Researcher: The target is a LytTr DNA-binding domain-containing protein from Eubacterium aggregans, possibly just one domain of it: MFITAFTQYMRMALDIHAFGFLDKPIDQKAIDDIMSDFLHYQEAQGGEALPFKTKDGLRMIYPKDILYFERQHRAIHLVMSAERFWINTPTLSAVMDQMADHDFYQIHRSYIISLKHIVRIQRETVLLENGASLPLAKGRAAEFRQVYMGQMEKRW

The starting binder is a nanobody: QVQLQESGGGLVQAGGSLRLSCAASGRTSDIFKMGWFRQAPGKEREFVATVRLSDDSTVYADFVKGRFTLSRDNAKNMVYLQMNSLKPEDTAVYYCGARALIETEDELYVAVYWGQGTQVTVSS

Predicted starting complex, target first:
Amino acid sequence: MFITAFTQYMRMALDIHAFGFLDKPIDQKAIDDIMSDFLHYQEAQGGEALPFKTKDGLRMIYPKDILYFERQHRAIHLVMSAERFWINTPTLSAVMDQMADHDFYQIHRSYIISLKHIVRIQRETVLLENGASLPLAKGRAAEFRQVYMGQMEKRW
Amino acid sequence: QVQLQESGGGLVQAGGSLRLSCAASGRTSDIFKMGWFRQAPGKEREFVATVRLSDDSTVYADFVKGRFTLSRDNAKNMVYLQMNSLKPEDTAVYYCGARALIETEDELYVAVYWGQGTQVTVSS
């Protein structure tokens, strides 16, 4: 898990640097600074944070704080209890790949939700802890219910 | 819809044993997990042990592993916590908890039920 998060962080940080989001060339000090920032985020929270490219730069976000991802038009919104913002990830499939080890499920072509913030599953919707009611695709409902029940049995 | 009743608490000297019981009544068929939690004054409720009803697999908190044993009697809807080698630090109110998977025509969700608690006091 650290290796995957580190690799994602390094790739995004180097892309931001290379494409002019930072005002200095990539050298050993830039790499050392990027490495130090990653280790600080991991140590400060005692867990695994994942990087997301936003319009304001690279943000380290803990999966436990994410409620869902929503595709609106050609962009993806990351939604947490206190805030939401656009991310530069191009597709929900790419989001699912990034979130593969963190208990997320795509319930609809436009929505990926955290399994950890569900209040109840309904016929055509899923209610989340922040009151959001998101559409549940009919063709995904049976598998999703099995995934949800399995997740509940893992936790107390 | 589900009621939980704990019993078996009391005062015991350090090194002693107690057996807590939890009786479940009402719509117990939806229960898939039961367990024990405890709360000492001024502290948060903490996990002690759970059992998954489908296969009787158990999980124990690190601080009680080896001293406590969780068991159950399906025919009587009973869950037990055998507590051996008790320490003053084990003094707390012990709560029985149950998780039920509720499925109606329109909804699927988890309900959580708690008993009223039973006092365990371990003297030095």

Where do they meet?

Modeller: Every structure and binding outcome here is a computed prediction, not a measurement. Numbering runs sequentially along each chain, without an antibody scheme. The site spans the target's strand from Val119 to Gln122, the adjoining Arg123, a helix including Arg145 through Lys154, and the terminal Arg155 and Trp156. The binder's CDR3 pairs backbones with the target's Ile121 and Arg123 and brings acidic side chains to its arginines, while CDR1 meets the helix's end.

Researcher: The starting design is our reference, and substitutions are always in the binder. What does a trial of Lys33Arg in CDR1 with Glu107Asp in CDR3 do?

Modeller: Predicted binding is about the same, so the reference stays. Arg33 keeps the lysine's hydrogen bonds to the backbone of the target's Glu153 and Arg155. The shorter Asp107 retains the salt bridge to the target's Arg120 but no longer reaches Gln122.

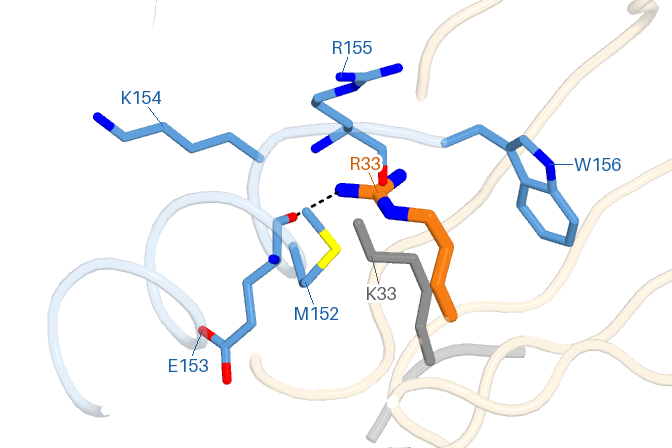
Lys33Arg beside target residues Met152 to Trp156, with the old side chain gray, the new one orange and the target's residues blue. The close-ups each come from a single predicted structure, whose polar contacts are dashed; the discussion ignores those that don't recur across predictions.

Researcher: What about Phe32Tyr in CDR1 with Tyr109Asp in CDR3?

Modeller: The pair is far less likely to bind, by the model, and has no reliable pose. In the reference, Phe32 lies against the target's Met152 and Glu153, and Tyr109 against Arg120. Either the added hydroxyl or the lost ring could be responsible.

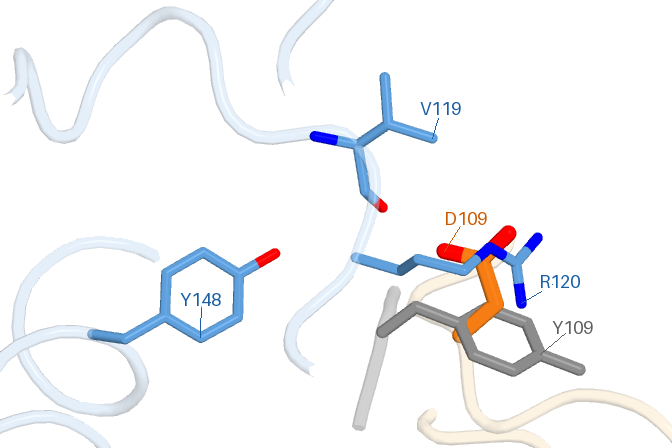
Tyr109Asp, overlaid on the reference pose, with the target's Val119, Arg120 and Tyr148.

Researcher: And Thr50Arg in CDR2 with Tyr109Phe?

Modeller: Predicted binding is stronger, and this becomes the reference. Thr50 only grazes the target's Trp156, whereas Arg50 rests against it, a pairing that suits a positive charge and an aromatic ring. Phe109 still meets Arg120 without the hydroxyl. The binder's Lys33 and Val110 gain hydrogen bonds to the target's Trp156 and Tyr148, respectively, though some packing along the helix goes. This trial cannot divide the credit.

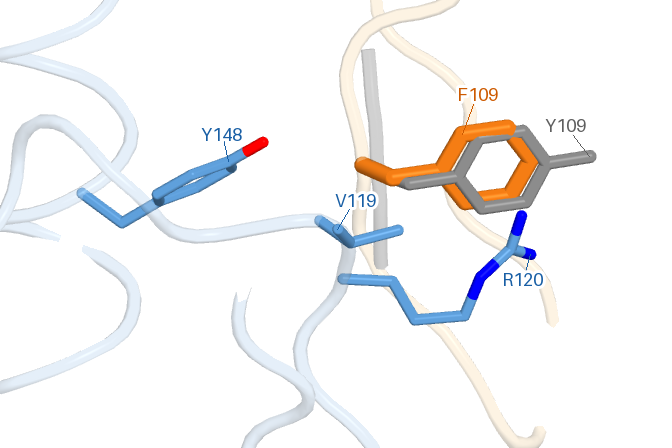
Tyr109Phe near the target's Val119, Arg120 and Tyr148.

Researcher: How do Glu107Gln and Leu108Ile, both in CDR3, fare?

Modeller: They weaken predicted binding and are dropped. Neutral Gln107 trades the salt bridge with the target's Arg120 for a hydrogen bond and loses Gln122. Ile108 preserves the backbone pairing with the target's Ile121, but of the leucine's packing against Ile121, Arg145 and Tyr148, only Arg145 remains. Lost charge, branching closer to the backbone, or both may explain it.

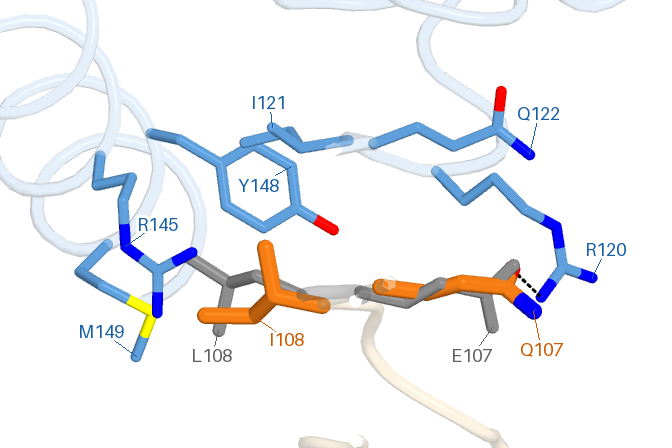
Leu108Ile and Glu107Gln among the target's Arg120, Ile121, Gln122, Arg145, Tyr148 and Met149.

Researcher: What does Lys33Arg do alone?

Modeller: Predicted binding is much weaker, so lysine stays. Lys33 hydrogen-bonds to the backbone of the target's Glu153, Arg155 and Trp156, while the arginine variant cannot be placed with confidence. Since the earlier pair tolerated arginine, its effect seems to depend on the surrounding sequence.

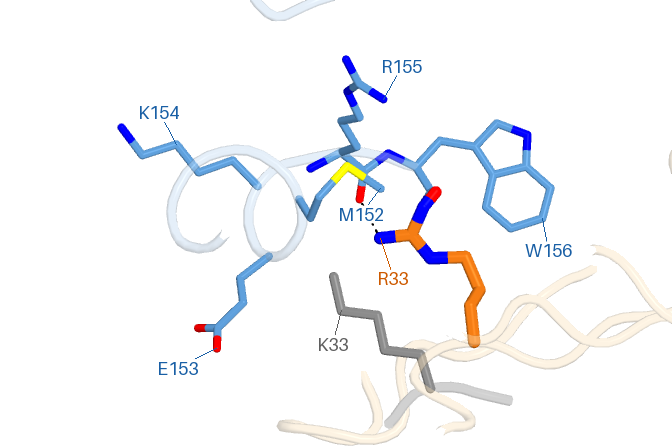
Lys33Arg alongside the target's Met152 to Trp156.

Researcher: And Leu101Phe in CDR3?

Modeller: This design is more likely to bind, by the model, and takes over as the reference. Leu101 touches only the target's Met149, while Phe101 extends across Met149, Met152 and Glu153. A broad ring plausibly covers these flexible, nonpolar methionines better. The binder's Phe32 also regains Met152, and its Lys33 and Arg52 form new hydrogen bonds to the helix backbone, although framework residues Phe37 and Phe47 lose Trp156.

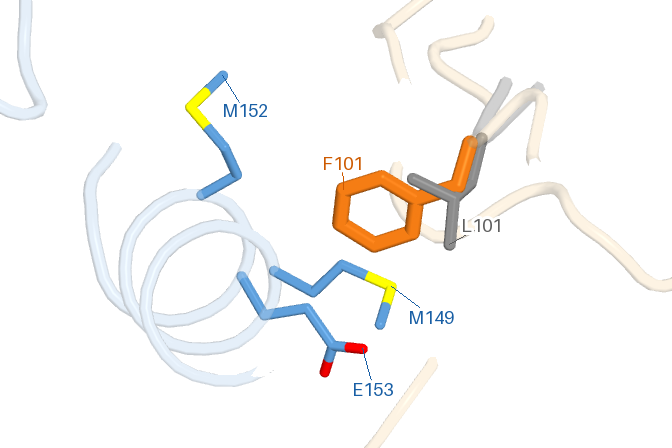
Leu101Phe with the target's Met149, Met152 and Glu153.

Researcher: What happens with Phe101His and Leu108Tyr?

Modeller: Predicted binding falls sharply, and neither is kept. His101 hydrogen-bonds to the target's Glu153 but gives up the methionine packing. Tyr108 keeps its backbone pairing and touches the target's Tyr148 and Met149, yet loses side-chain contact with Ile121 and Arg145. The binder's Thr104 also loses its hydrogen bond to Arg145. More polar residues may suit this patch poorly, though their effects are entangled.

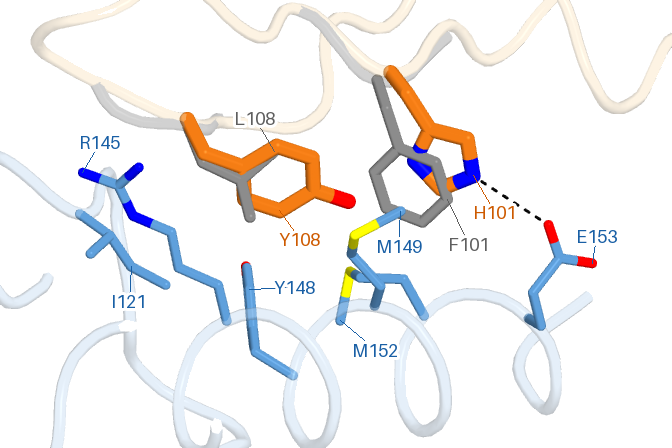
Leu108Tyr and Phe101His with the target's Ile121, Arg145, Tyr148, Met149, Met152 and Glu153.

Researcher: What about Arg52Glu in CDR2 with Leu108Gly?

Modeller: By the model, binding is far less likely, and no dependable pose emerges. Arg52 donates hydrogen bonds to the backbone of the target's Glu153 and Lys154 and leans on Trp156, and glutamate cannot act as that donor. Glycine removes the side chain nestled among the target's Ile121, Arg145, Tyr148 and Met149. Either loss might suffice.

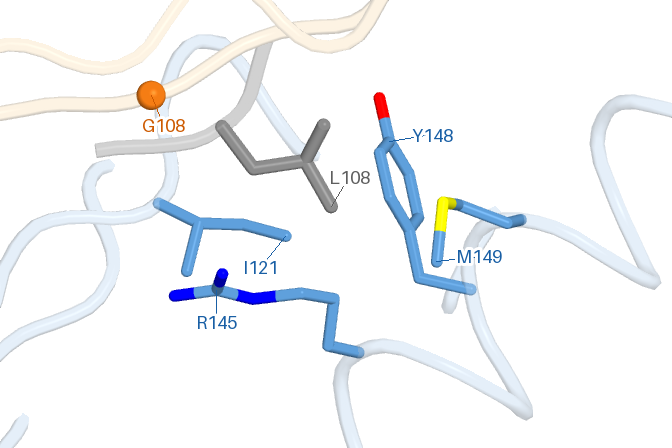
Leu108Gly amid the target's Ile121, Arg145, Tyr148 and Met149.

Researcher: And Phe32Leu by itself?

Modeller: Predicted binding is much weaker, with the pose left uncertain, so Phe32 stays. Leucine is also hydrophobic, which suggests that the ring's size or flat shape matters against the target's Met152 and Glu153.

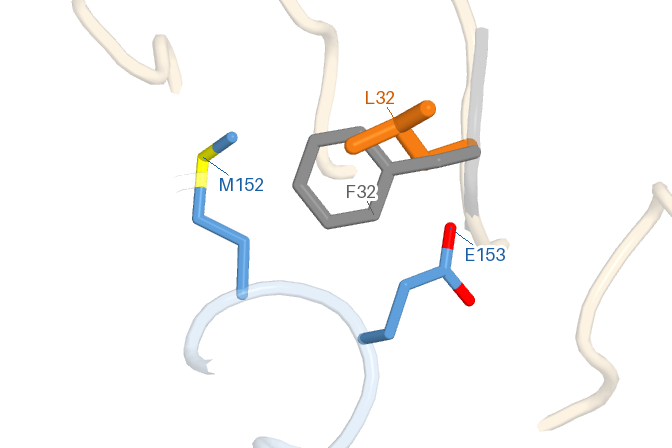
Phe32Leu next to the target's Met152 and Glu153.

Researcher: How about Ser57Trp in CDR2 with Phe109Glu?

Modeller: That combination is much less likely to bind, by the model, and is set aside. Ser57 brushes the target's Trp156, but Trp57 finds no lasting contact. Glu109 stays against the target's Arg120 and adds a salt bridge, while the binder's Glu107 gains a hydrogen bond to Gln122. These contacts do not explain the decline; the lost ring or the added bulk might.

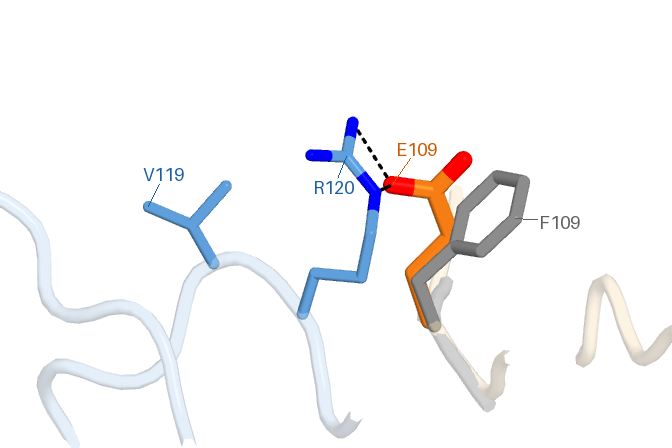
Phe109Glu by the target's Val119 and Arg120.

Researcher: What about Lys33Arg with Gly97Met, at the base of CDR3?

Modeller: Predicted binding strengthens, making this the reference. Lys33 hydrogen-bonds to the backbone of the target's Met152 and Arg155; Arg33 adds Glu153, though it loses the lysine's packing. Arginine's broad donor group can suit the exposed carbonyls at a helix end. The binder's Arg52 also settles against Lys154. Position 97 has no persistent target contact before or after, so any effect is presumably indirect. Given arginine's mixed results, and with Phe101 now present too, neither substitution can take the credit alone.

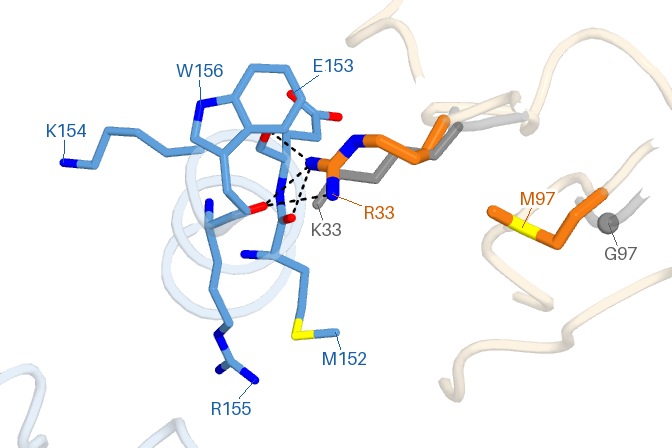
Lys33Arg and Gly97Met, shown with the target's Met152 to Trp156.

Researcher: And Arg52Tyr with Phe101Leu?

Modeller: A large drop in predicted binding follows, without a trustworthy pose, so both are discarded. The pair removes an arginine that engages the target's Lys154 and Trp156, and the ring covering Met149, Met152 and Glu153. Earlier designs hold a pose with Leu101, which casts suspicion on Tyr52 without isolating it.

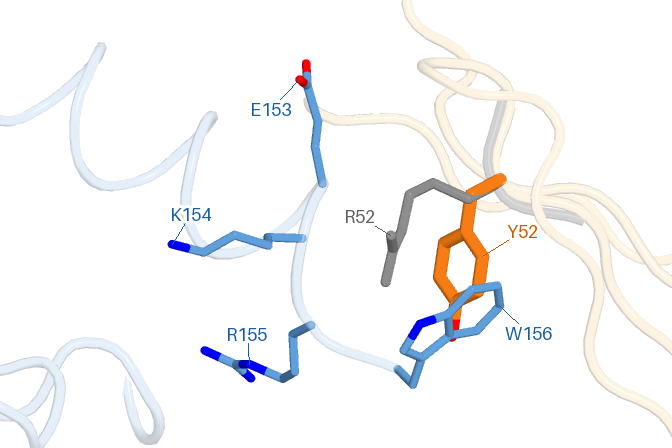
Arg52Tyr, overlaid on the reference pose, with the target's Glu153 to Trp156.

Researcher: What do Glu107Asp and Val112Glu, both in CDR3, do?

Modeller: Predicted binding hardly changes, and the reference stands. Asp107 again keeps the salt bridge to the target's Arg120 while losing Gln122, suggesting that charge matters more than length here. Neither valine nor glutamate at 112 consistently touches the target.

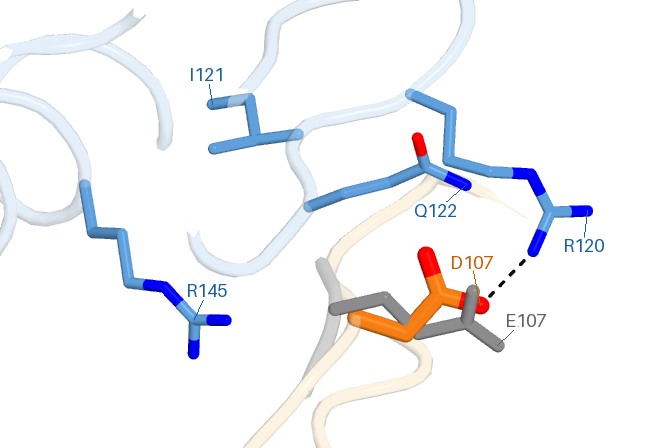
Glu107Asp with the target's Arg120, Ile121, Gln122 and Arg145.

Researcher: What about Glu105Trp and Leu108Lys in the same loop?

Modeller: The model makes this variant far less likely to bind and cannot settle on a pose, so it is dropped. Glu105 only skims the target's Arg123 and Arg145, but tryptophan removes a complementary charge and adds bulk. Lys108 would bring a positive charge into the leucine's largely nonpolar niche, beside Arg145. That seems the likelier problem, though the two are not separated.

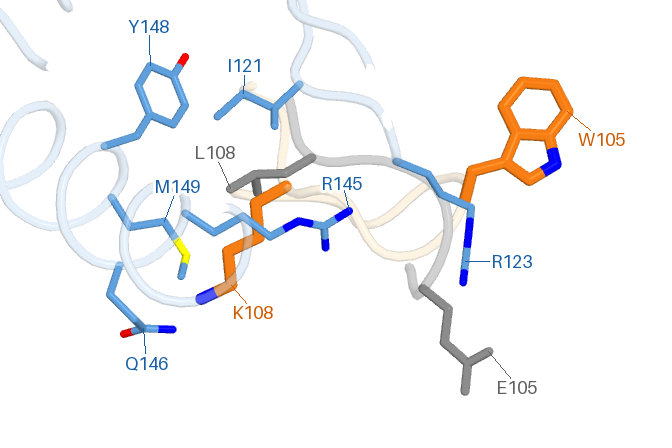
Leu108Lys and Glu105Trp, overlaid on the reference pose, with the target's Ile121, Arg123, Arg145, Gln146, Tyr148 and Met149.

Researcher: And Leu108Tyr on its own?

Modeller: Predicted binding is far weaker, so leucine remains. Tyr108 keeps the backbone pairing and touches the same target residues: Ile121, Arg145, Tyr148 and Met149. Elsewhere, the binder's Glu107 gains a hydrogen bond to Gln122, but its Arg33 loses one to Glu153, and its Thr104 loses one to Arg145. The larger ring may fit only by displacing other contacts.

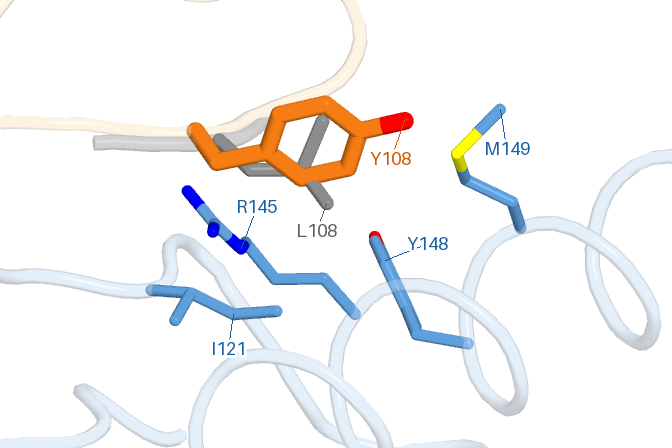
Leu108Tyr among the target's Ile121, Arg145, Tyr148 and Met149.

Researcher: What does Phe109Tyr do?

Modeller: It leaves predicted binding essentially level, and Phe109 stays. Both rings lie against the target's Arg120, so the hydroxyl appears unimportant. That suggests Thr50Arg drives the earlier gain from their pairing, although the surrounding sequence now differs.

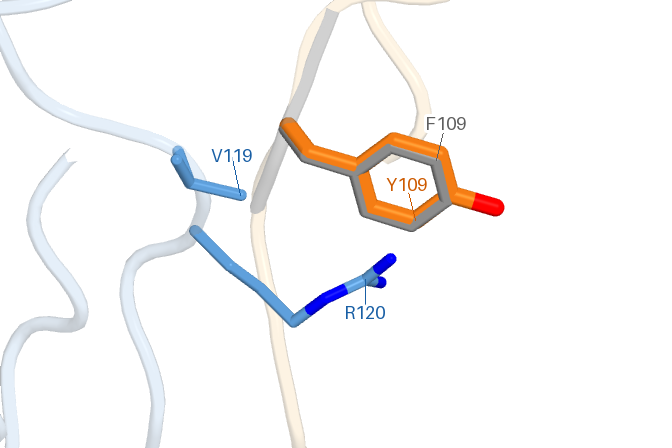
Phe109Tyr near the target's Val119 and Arg120.

Researcher: Which design is best overall?

Modeller: The one carrying Lys33Arg, Thr50Arg, Gly97Met, Leu101Phe and Tyr109Phe. Its predicted binding is far stronger than the starting design's, and its interface is modelled confidently.

Its sequence is: QVQLQESGGGLVQAGGSLRLSCAASGRTSDIFRMGWFRQAPGKEREFVARVRLSDDSTVYADFVKGRFTLSRDNAKNMVYLQMNSLKPEDTAVYYCMARAFIETEDELFVAVYWGQGTQVTVSS

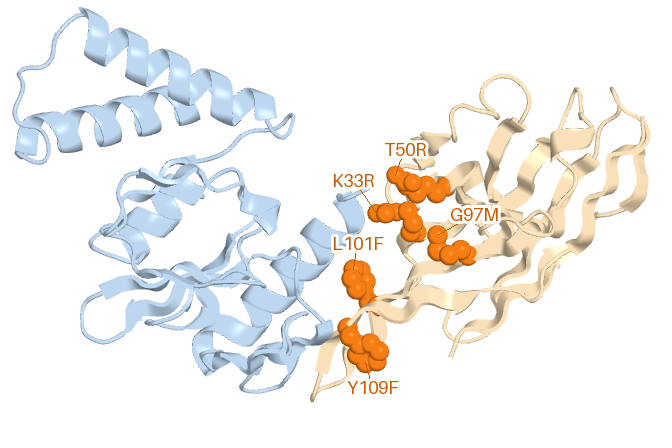
The whole final complex, with the target pale blue, the binder pale orange and side chains that differ from the start as orange spheres.

Researcher: What does this target want from a binder?

Modeller: The predictions favor phenylalanine at binder positions 32 and 101 over the helix around the target's Met152, and leucine at 108 between strand and helix. They favor keeping CDR3's backbone pairing with the target's Ile121 and Arg123, and the binder's acids at 103, 106 and 107 facing Arg145, Arg123 and Arg120, respectively, though only 107 is varied among those. Either glutamate or aspartate serves there, as does phenylalanine or tyrosine at 109.

At the target's tail, they favor binder arginines at 50 and 52 against Trp156, and a hydrogen-bond donor at 33, where arginine's value depends on context and the best design pairs it with Met97.

The clearest things to avoid are leucine at 32 and tyrosine at 108. Paired substitutions also caution against other replacements of Leu108, replacing Arg52, histidine at 101, neutralizing 107, or exchanging the ring at 109 for an acid, even one that forms a salt bridge.